# Side-chain swaps in a minibinder for an invasion associated locus B family protein

The target was an invasion associated locus B family protein from Rhodobacterales.

Target sequence: MRLTALAATLAIAAGLPAAAQPKIETPQMVVYEGQWVQTKVAGQKGALMFLTVPRGQKGEYFSISCERAGGGLVRTIKLGYPKPIQGDNVPITLNVDGQVTQATASFTGKARDDAYTKADIHTYALKFPSAADEQAVFRAMQRGNTLKVPGQTLPVDLRGFTAAFQGQTAYCD

Starting binder: SLEEAVKNIDNMSPEEREALIQELAKILRERYPDLPEQIEKVVEAMRKSLETLKSIGIGVLHALKNGDYDAAFVVMRVAVMLA

In silico complex, binder last:
């Protein structure tokens, strides 16, 4: 009886962020841990994205696209800024709880968020020196708490990232 | 309940769906009084698409039930972006 009660208590505790879901399925999106959202929209062929869009963070975002290419999955980190960062190929240092990784940010386009922030969004795709460097970043994010992105006002909260990152595979196009 | 209504959206008349949209909008206006223009964009998006109405109903109500106001905000923003 005491072991059964402890097992039930551990099962409830295992439902916390580390056991990592409340995964909420809707017709248009999957929601993990609040800020991690995977889109399911059929009209966005070739990309399903996680968006983290903290309230009050104008023109800034962090996302990972996921595409099927070359017989495998290709993920691309995409960043948004309210003003352009300098140049087309800008050195960017990502910092996950003190673990730093170099990347290059390439400008991919400009949009305007008329619905929410009324801010311009300048988007950049990151490239890493190697696939190993990129995988090290994803592993650090799965183990870490905070990602700091240069030029963004708020850090990225990594709670729930592991579940979202692993679950994204089901929606890569 | 609102949760039950959201699960039954496919069986609703247009008038019933509008009533549900207004109930969701009331909750959102109360919880996000500083975002009146953004909430009206959410209402507009829910009217445009059954998939958007379902996604907001399911995702926002779940997040608010858990006290996760940031998750509810993200759901709303993504749903409007996709609408």

All structures and binding outcomes here were predicted by computer, not measured in an assay.

## Round 1

The binder took three swaps: Glu37 to Arg, Asp68 to Thr and Ala79 to Glu. Glu37 had formed a salt bridge with target Lys118, while Asp68 grazed target Gly34 and Ala79 grazed target Gln28 and Met29.

The predicted effect was strongly negative, and no reliable bound arrangement emerged. Arginine facing a lysine could have turned attraction into repulsion, though any of the swaps might have contributed.

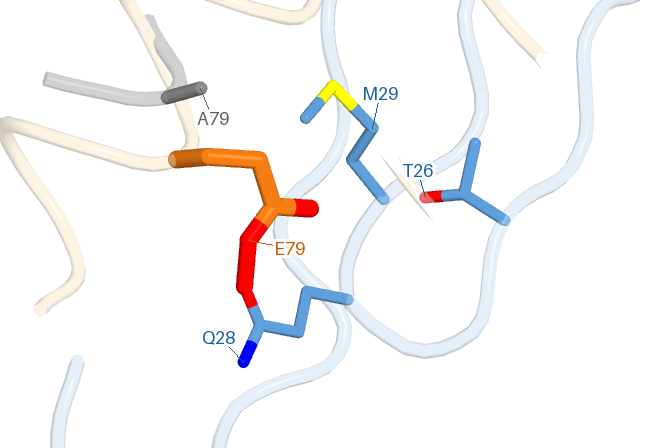
Ala79 to Glu by target Thr26, Gln28 and Met29, with the old side chain gray, the new one orange and the target's residues blue. These views use one predicted model apiece and draw its polar contacts as dashes; the text follows the consensus of the predictions, so the two can differ.

## Round 2

Binder Ala79, at the edge of target Gln28 and Met29, was swapped to Lys.

This had a large negative predicted effect. The lysine reached both residues and hydrogen-bonded to Gln28, but binder Ser55 lost its packing and backbone hydrogen bond there. A long, charged side chain may have disrupted a snug fit.

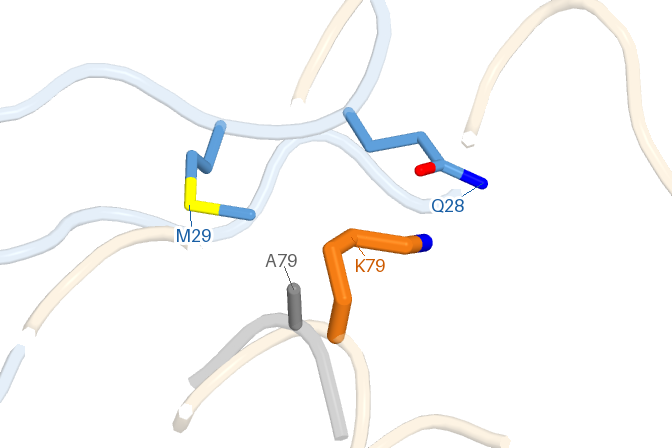
Ala79 to Lys by target Gln28 and Met29.

## Round 3

Next came Tyr32 to Phe, in a binder loop, and Ala72 to Leu, in helix 5. Neither original residue touched the target consistently.

The predicted effect was positive, and this became the parent sequence. Neither replacement made steady contact either, but binder Asp68 gained a salt bridge with target Lys23, which binder His62 now also touched. Ser55 gave up some contact with target Gln28. The benefit was probably indirect, perhaps through the binder's internal packing.

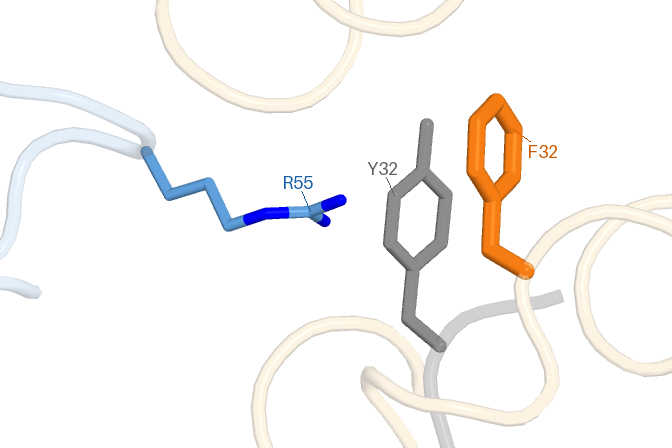
Tyr32 to Phe near target Arg55.

## Round 4

This round paired Leu35 to Asn with Thr52 to Gln. The binder's loop leucine had brushed target Arg55, and its helix 4 threonine had hydrogen-bonded to target Gln28.

The predicted effect was neutral, so the parent sequence stayed. Gln52 merely rested against Gln28, Asn35 made no steady contact, and binder Asp34 lost its salt bridge to Arg55. Those polar links seemed dispensable here.

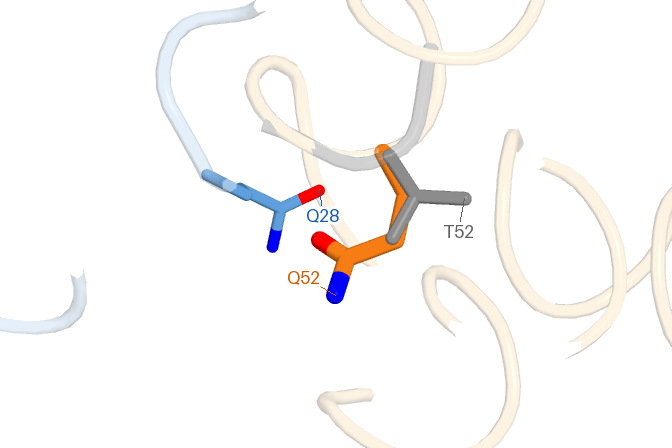
Thr52 to Gln by target Gln28.

## Round 5

Binder Leu35, in light contact with target Arg55, was swapped to Ile.

The predicted effect was negligible. Isoleucine sat more firmly against Arg55, but that contact apparently added little, and the swap was dropped.

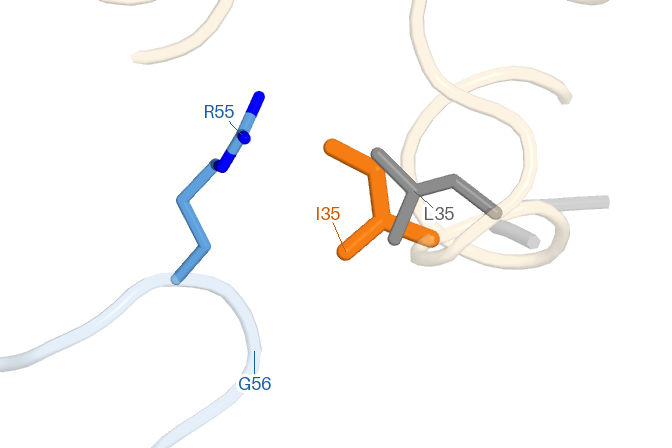
Leu35 to Ile by target Arg55 and Gly56.

## Round 6

Gly59 in the binder's helix 4, which had no lasting target contact, became Met.

Predicted binding hardly moved, and the glycine stayed. Methionine reached target Ile24, Thr26 and Val31, while binder Glu51, Ser55 and His62 each gave up contact, although Ser55 regained a backbone bond. Gains and losses may have cancelled.

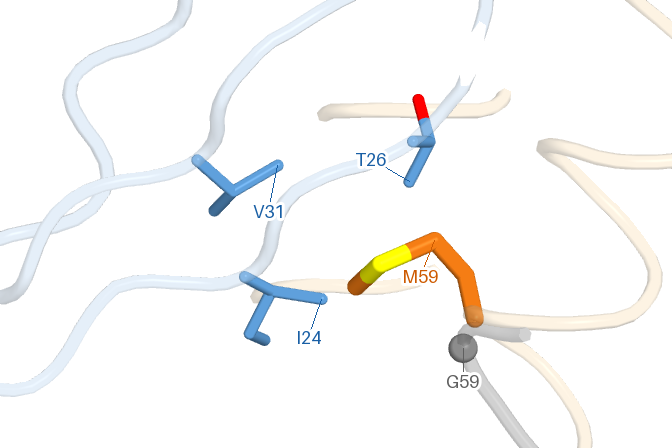
Gly59 to Met by target Ile24, Thr26 and Val31.

## Round 7

The swap was Val74 to Tyr in the binder's helix 5, where valine had leaned on target Gln35.

The predicted effect was positive, making this the new parent sequence. Tyrosine kept that contact, added a hydrogen bond to Gln35 and reached target Leu51, while binder Leu35 settled against target Tyr116. A large ring with a polar tip probably suited this partly greasy, partly polar patch.

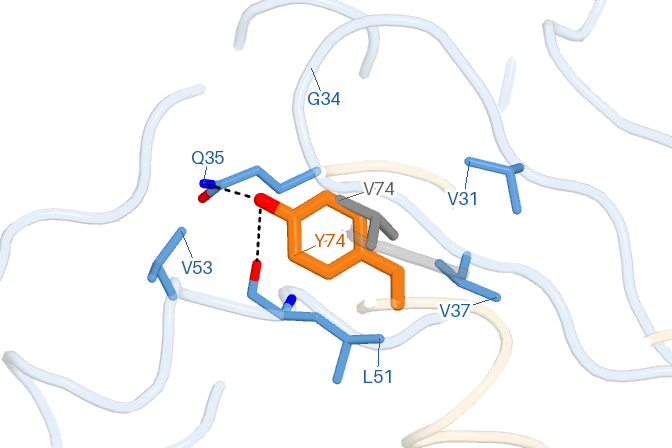
Val74 to Tyr among target Gln35, Val37, Leu51 and Val53.

## Round 8

Glu37 to Tyr, Gly59 to Ile and His62 to Asp were tried together. The binder's glutamate had paired with target Lys118, the glycine had skimmed target Ile24, and the histidine had lain against target Lys23 and Ile24.

Together they had a negative predicted effect. The binder shifted, with Tyr37 hydrogen-bonding to the backbone of target Asp114 and Ile59 meeting Ile24 and Thr26. Asp62 touched only Ile24, and the salt bridges to Lys118 and Lys23 disappeared. Those losses may have outweighed the new contacts.

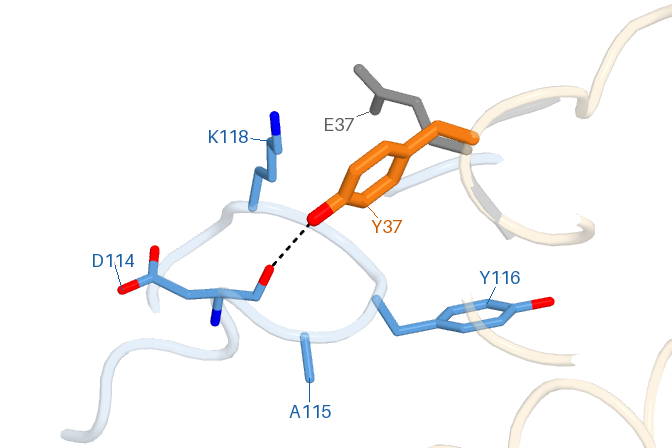
Glu37 to Tyr by target Asp114, Tyr116 and Lys118, with the old binder laid onto the new pose.

## Round 9

The binder received Asp68 to Phe, Tyr74 to Gly and Val78 to Leu. On the target, Asp68 had paired with Lys23, Tyr74 had engaged Gln35 and Leu51, and Val78 had covered Met29 and Val37.

The predicted effect was sharply negative. Leu78 extended to target Thr39 and Phe68 met target Gln21 and Pro22, but Gly74 scarcely reached Leu51. Losing both the tyrosine ring and the salt bridge was a plausible cause.

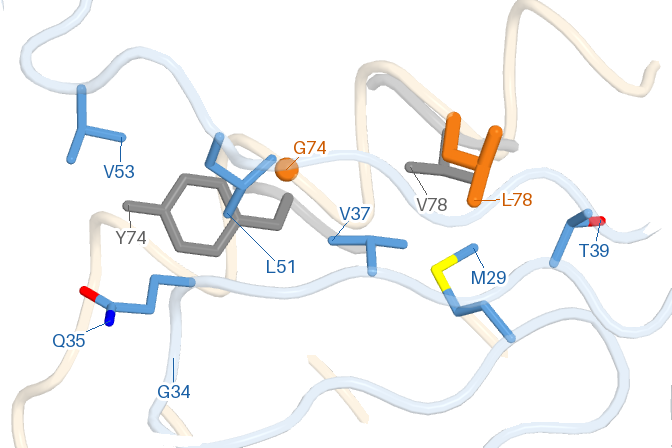
Val78 to Leu and Tyr74 to Gly by target Met29, Gln35, Val37 and Leu51.

## Round 10

The swaps were Glu37 to Asp, Lys41 to Leu and Ile58 to Leu. These binder residues had contacted target Lys118, Ala115 and Thr26, respectively.

With a neutral predicted effect, none was kept. Both leucines preserved the old contacts, while the shorter Asp37 no longer reached Lys118, suggesting that this salt bridge was not essential.

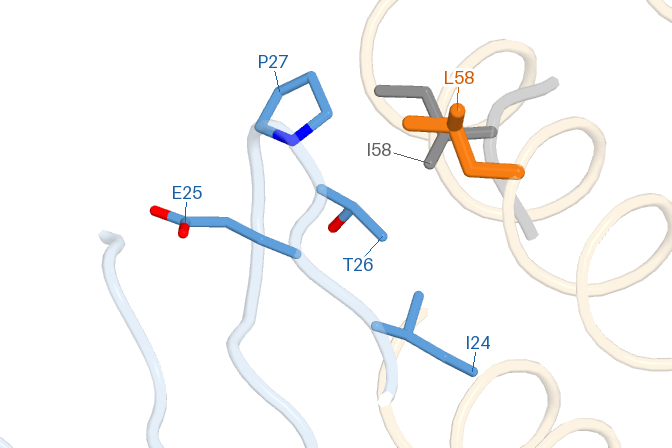
Ile58 to Leu by target Ile24, Thr26 and Pro27.

## Round 11

Helix 4 of the binder took Glu51 to Thr and Ser55 to Trp. Glu51 had lain against target Pro27 and Gln28, and Ser55 had hydrogen-bonded to target Thr26 and Gln28.

The predicted effect was heavily negative, with no dependable placement of the binder. Tryptophan could hardly have reproduced serine's close hydrogen bonds, although its role was not separated from that of Thr51.

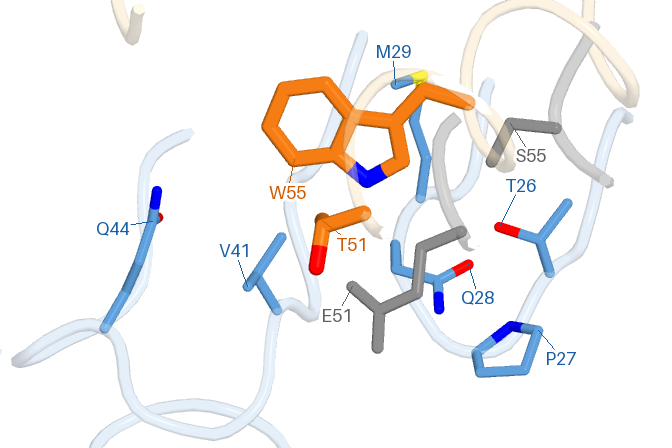
Ser55 to Trp and Glu51 to Thr by target Thr26, Pro27 and Gln28.

## Round 12

This round combined Ser49 to Thr, Ser55 to Ala and Phe73 to Asn. Binder Ser49 had brushed target Gln28, Ser55 had bonded to target Thr26 and Gln28, and Phe73 had rested on target Pro54.

A large negative predicted effect followed, and the complex could not be modelled with confidence. Since alanine is small, crowding at position 55 could not explain both this round and the previous one. The missing hydroxyl might, though losing the Phe73 ring could also have mattered.

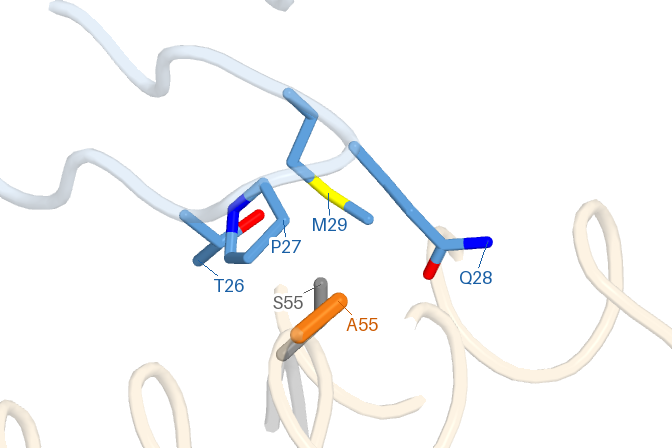
Ser55 to Ala by target Thr26 and Gln28, with the variant laid onto the earlier design's pose.

## Round 13

Asp10 to Glu, Thr52 to Val and Leu82 to Asn came next. Binder Asp10 had no steady target contact, Thr52 had hydrogen-bonded to target Gln28, and Leu82 had covered target Gln28, Thr39 and Val41.

The predicted effect was strongly negative. Glu10 also made no steady contact, Val52 only grazed Gln28, and Asn82 kept just Val41. Round 4 had tolerated losing the Thr52 bond, so the polar residue at 82 was the likelier culprit.

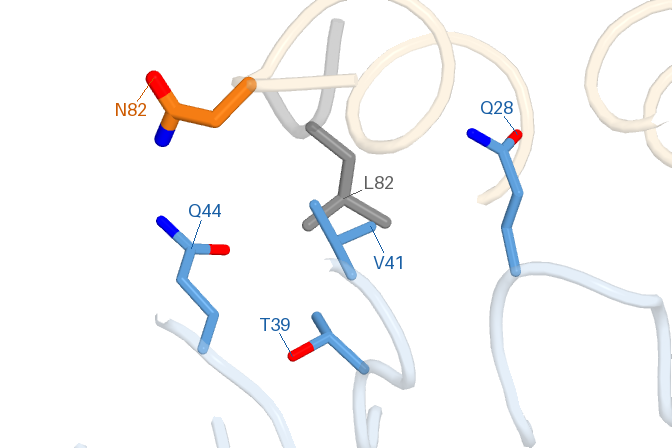
Leu82 to Asn by target Gln28, Thr39 and Val41.

## Round 14

Binder His62, lying against target Lys23 and Ile24, was swapped to Tyr.

The predicted effect was essentially nil, and the parent sequence stood. Tyrosine touched the same residues, so either ring seemed adequate.

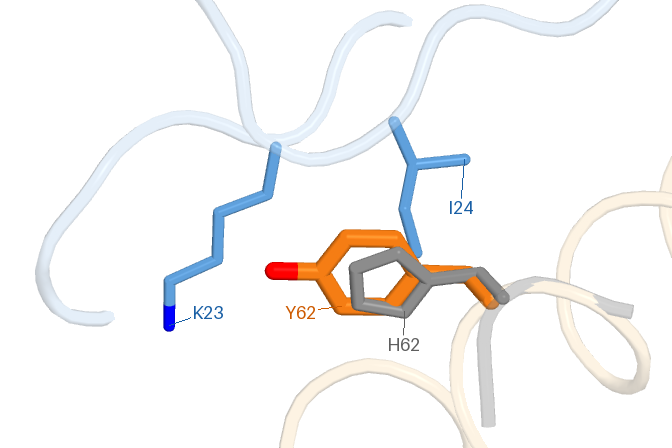
His62 to Tyr by target Lys23 and Ile24.

## Round 15

The swap was Leu82 to Met, where the binder's helix 5 met target Gln28, Thr39 and Val41.

The predicted effect was neutral, and leucine was retained. Methionine preserved all these contacts, as one might expect from a similarly sized hydrophobic side chain.

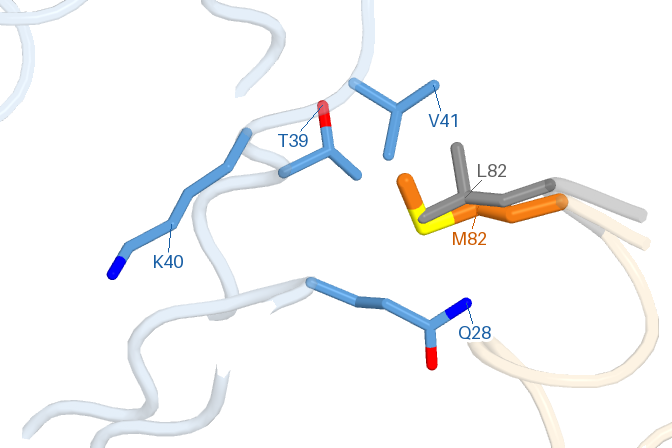
Leu82 to Met by target Gln28, Thr39 and Val41.

## Round 16

Asp68 to Ser accompanied Phe73 to Tyr. The binder's aspartate had paired with target Lys23, and its phenylalanine had touched target Pro54.

The predicted effect was large and negative. Ser68 only skimmed target Gln21, Tyr73 made no steady contact, and binder His62 came away from Lys23. The missing charge, the added hydroxyl or both could have been responsible.

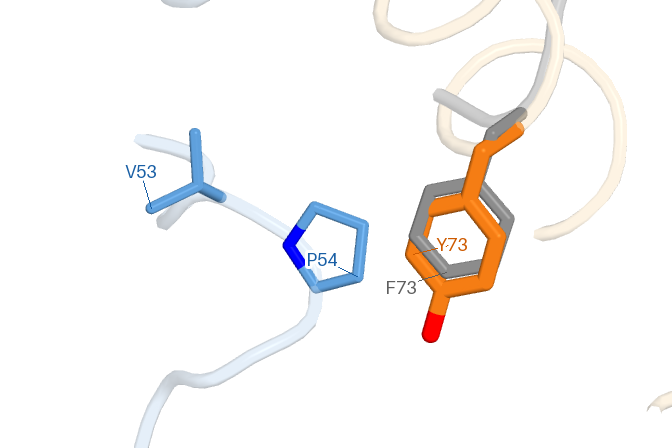
Phe73 to Tyr by target Val53 and Pro54.

## Round 17

The binder took Gln38 to Phe, His62 to Tyr and Ala79 to Val. Gln38 had grazed target Ala115 and Tyr116, His62 had lain on target Lys23 and Ile24, and Ala79 had brushed target Gln28 and Met29.

The predicted effect was positive, and all three entered the parent sequence. Phe38 settled against Ala115 and Tyr116, while Tyr62 and Val79 kept their predecessors' contacts. Because Tyr62 alone had been neutral, the new ring at 38 was an appealing explanation, though it was never tested alone.

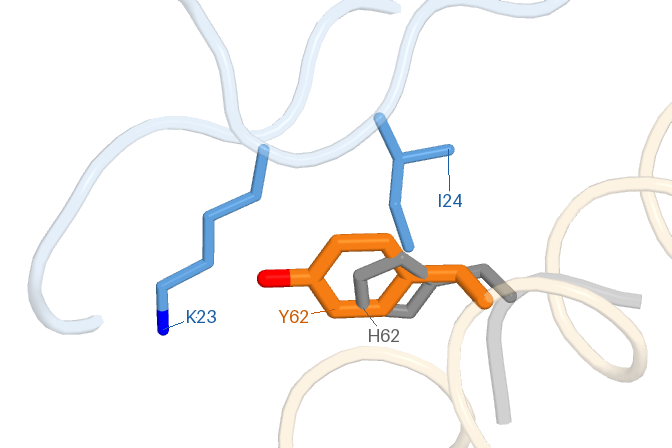
His62 to Tyr by target Lys23 and Ile24.

## Round 18

The swaps were Leu35 to Phe, Thr52 to Ser and Tyr74 to Val. Binder Leu35 had touched target Tyr116, Thr52 had hydrogen-bonded to target Gln28, and Tyr74 had covered target Gln35, Val37 and Val53.

The predicted effect was negative. Phe35 still met Tyr116, and Ser52 kept a bond to Gln28 but lost the backbone one. Val74 touched target Val31, Gln35, Val37 and Leu51, so the contacts offered no clear explanation, although the result agreed with round 7's preference for tyrosine.

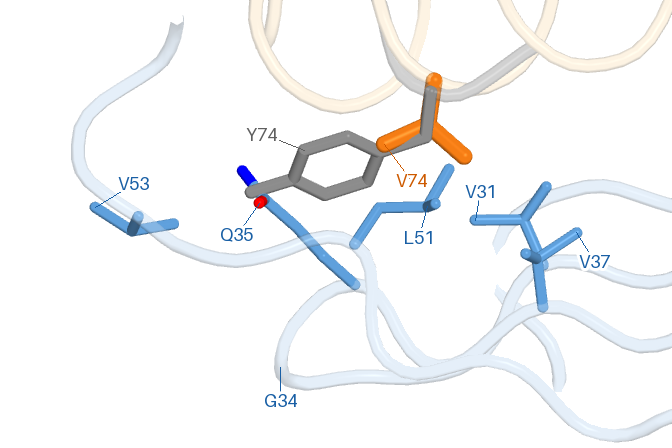
Tyr74 to Val among target Val31, Gln35, Val37, Leu51 and Val53.

## What the predictions favor

The best design came from round 17, with far better predicted binding than the start and a confidently modelled interface. It carried Phe32, Phe38, Tyr62, Leu72, Tyr74 and Val79.

Final binder: SLEEAVKNIDNMSPEEREALIQELAKILRERFPDLPEFIEKVVEAMRKSLETLKSIGIGVLYALKNGDYDALFYVMRVVVMLA

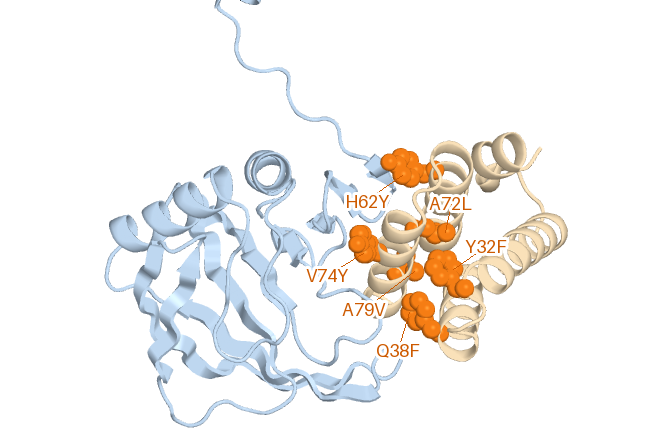
The whole final complex, with the target pale blue, the binder pale orange and side chains that differ from the start as orange spheres.

The predictions favor a largely hydrophobic helix 5 laid across the target's strands. The clearest evidence supports tyrosine at binder position 74, by target Gln35 and Val37. Leucine or methionine suits 82, by target Val41, and alanine or valine suits 79. Val78 against target Met29 and Val37, and Arg77 paired with target Asp113, also stayed in the final interface.

Evidence from combined swaps favors Ser55 for hydrogen bonds to target Thr26 and Gln28, Asp68 opposite target Lys23, and phenylalanine at 38 and 73 near target Tyr116. Either histidine or tyrosine serves at 62, while 35, 58 and 59 tolerate some variation.

The thing to avoid most clearly is lysine at 79. Other suspects are glutamate at 79, arginine at 37, asparagine at 82, a small residue at 74, and any replacement of Ser55, Asp68 or Phe73. Extra contact alone is a poor guide, since several swaps touched more of the target without improving predicted binding.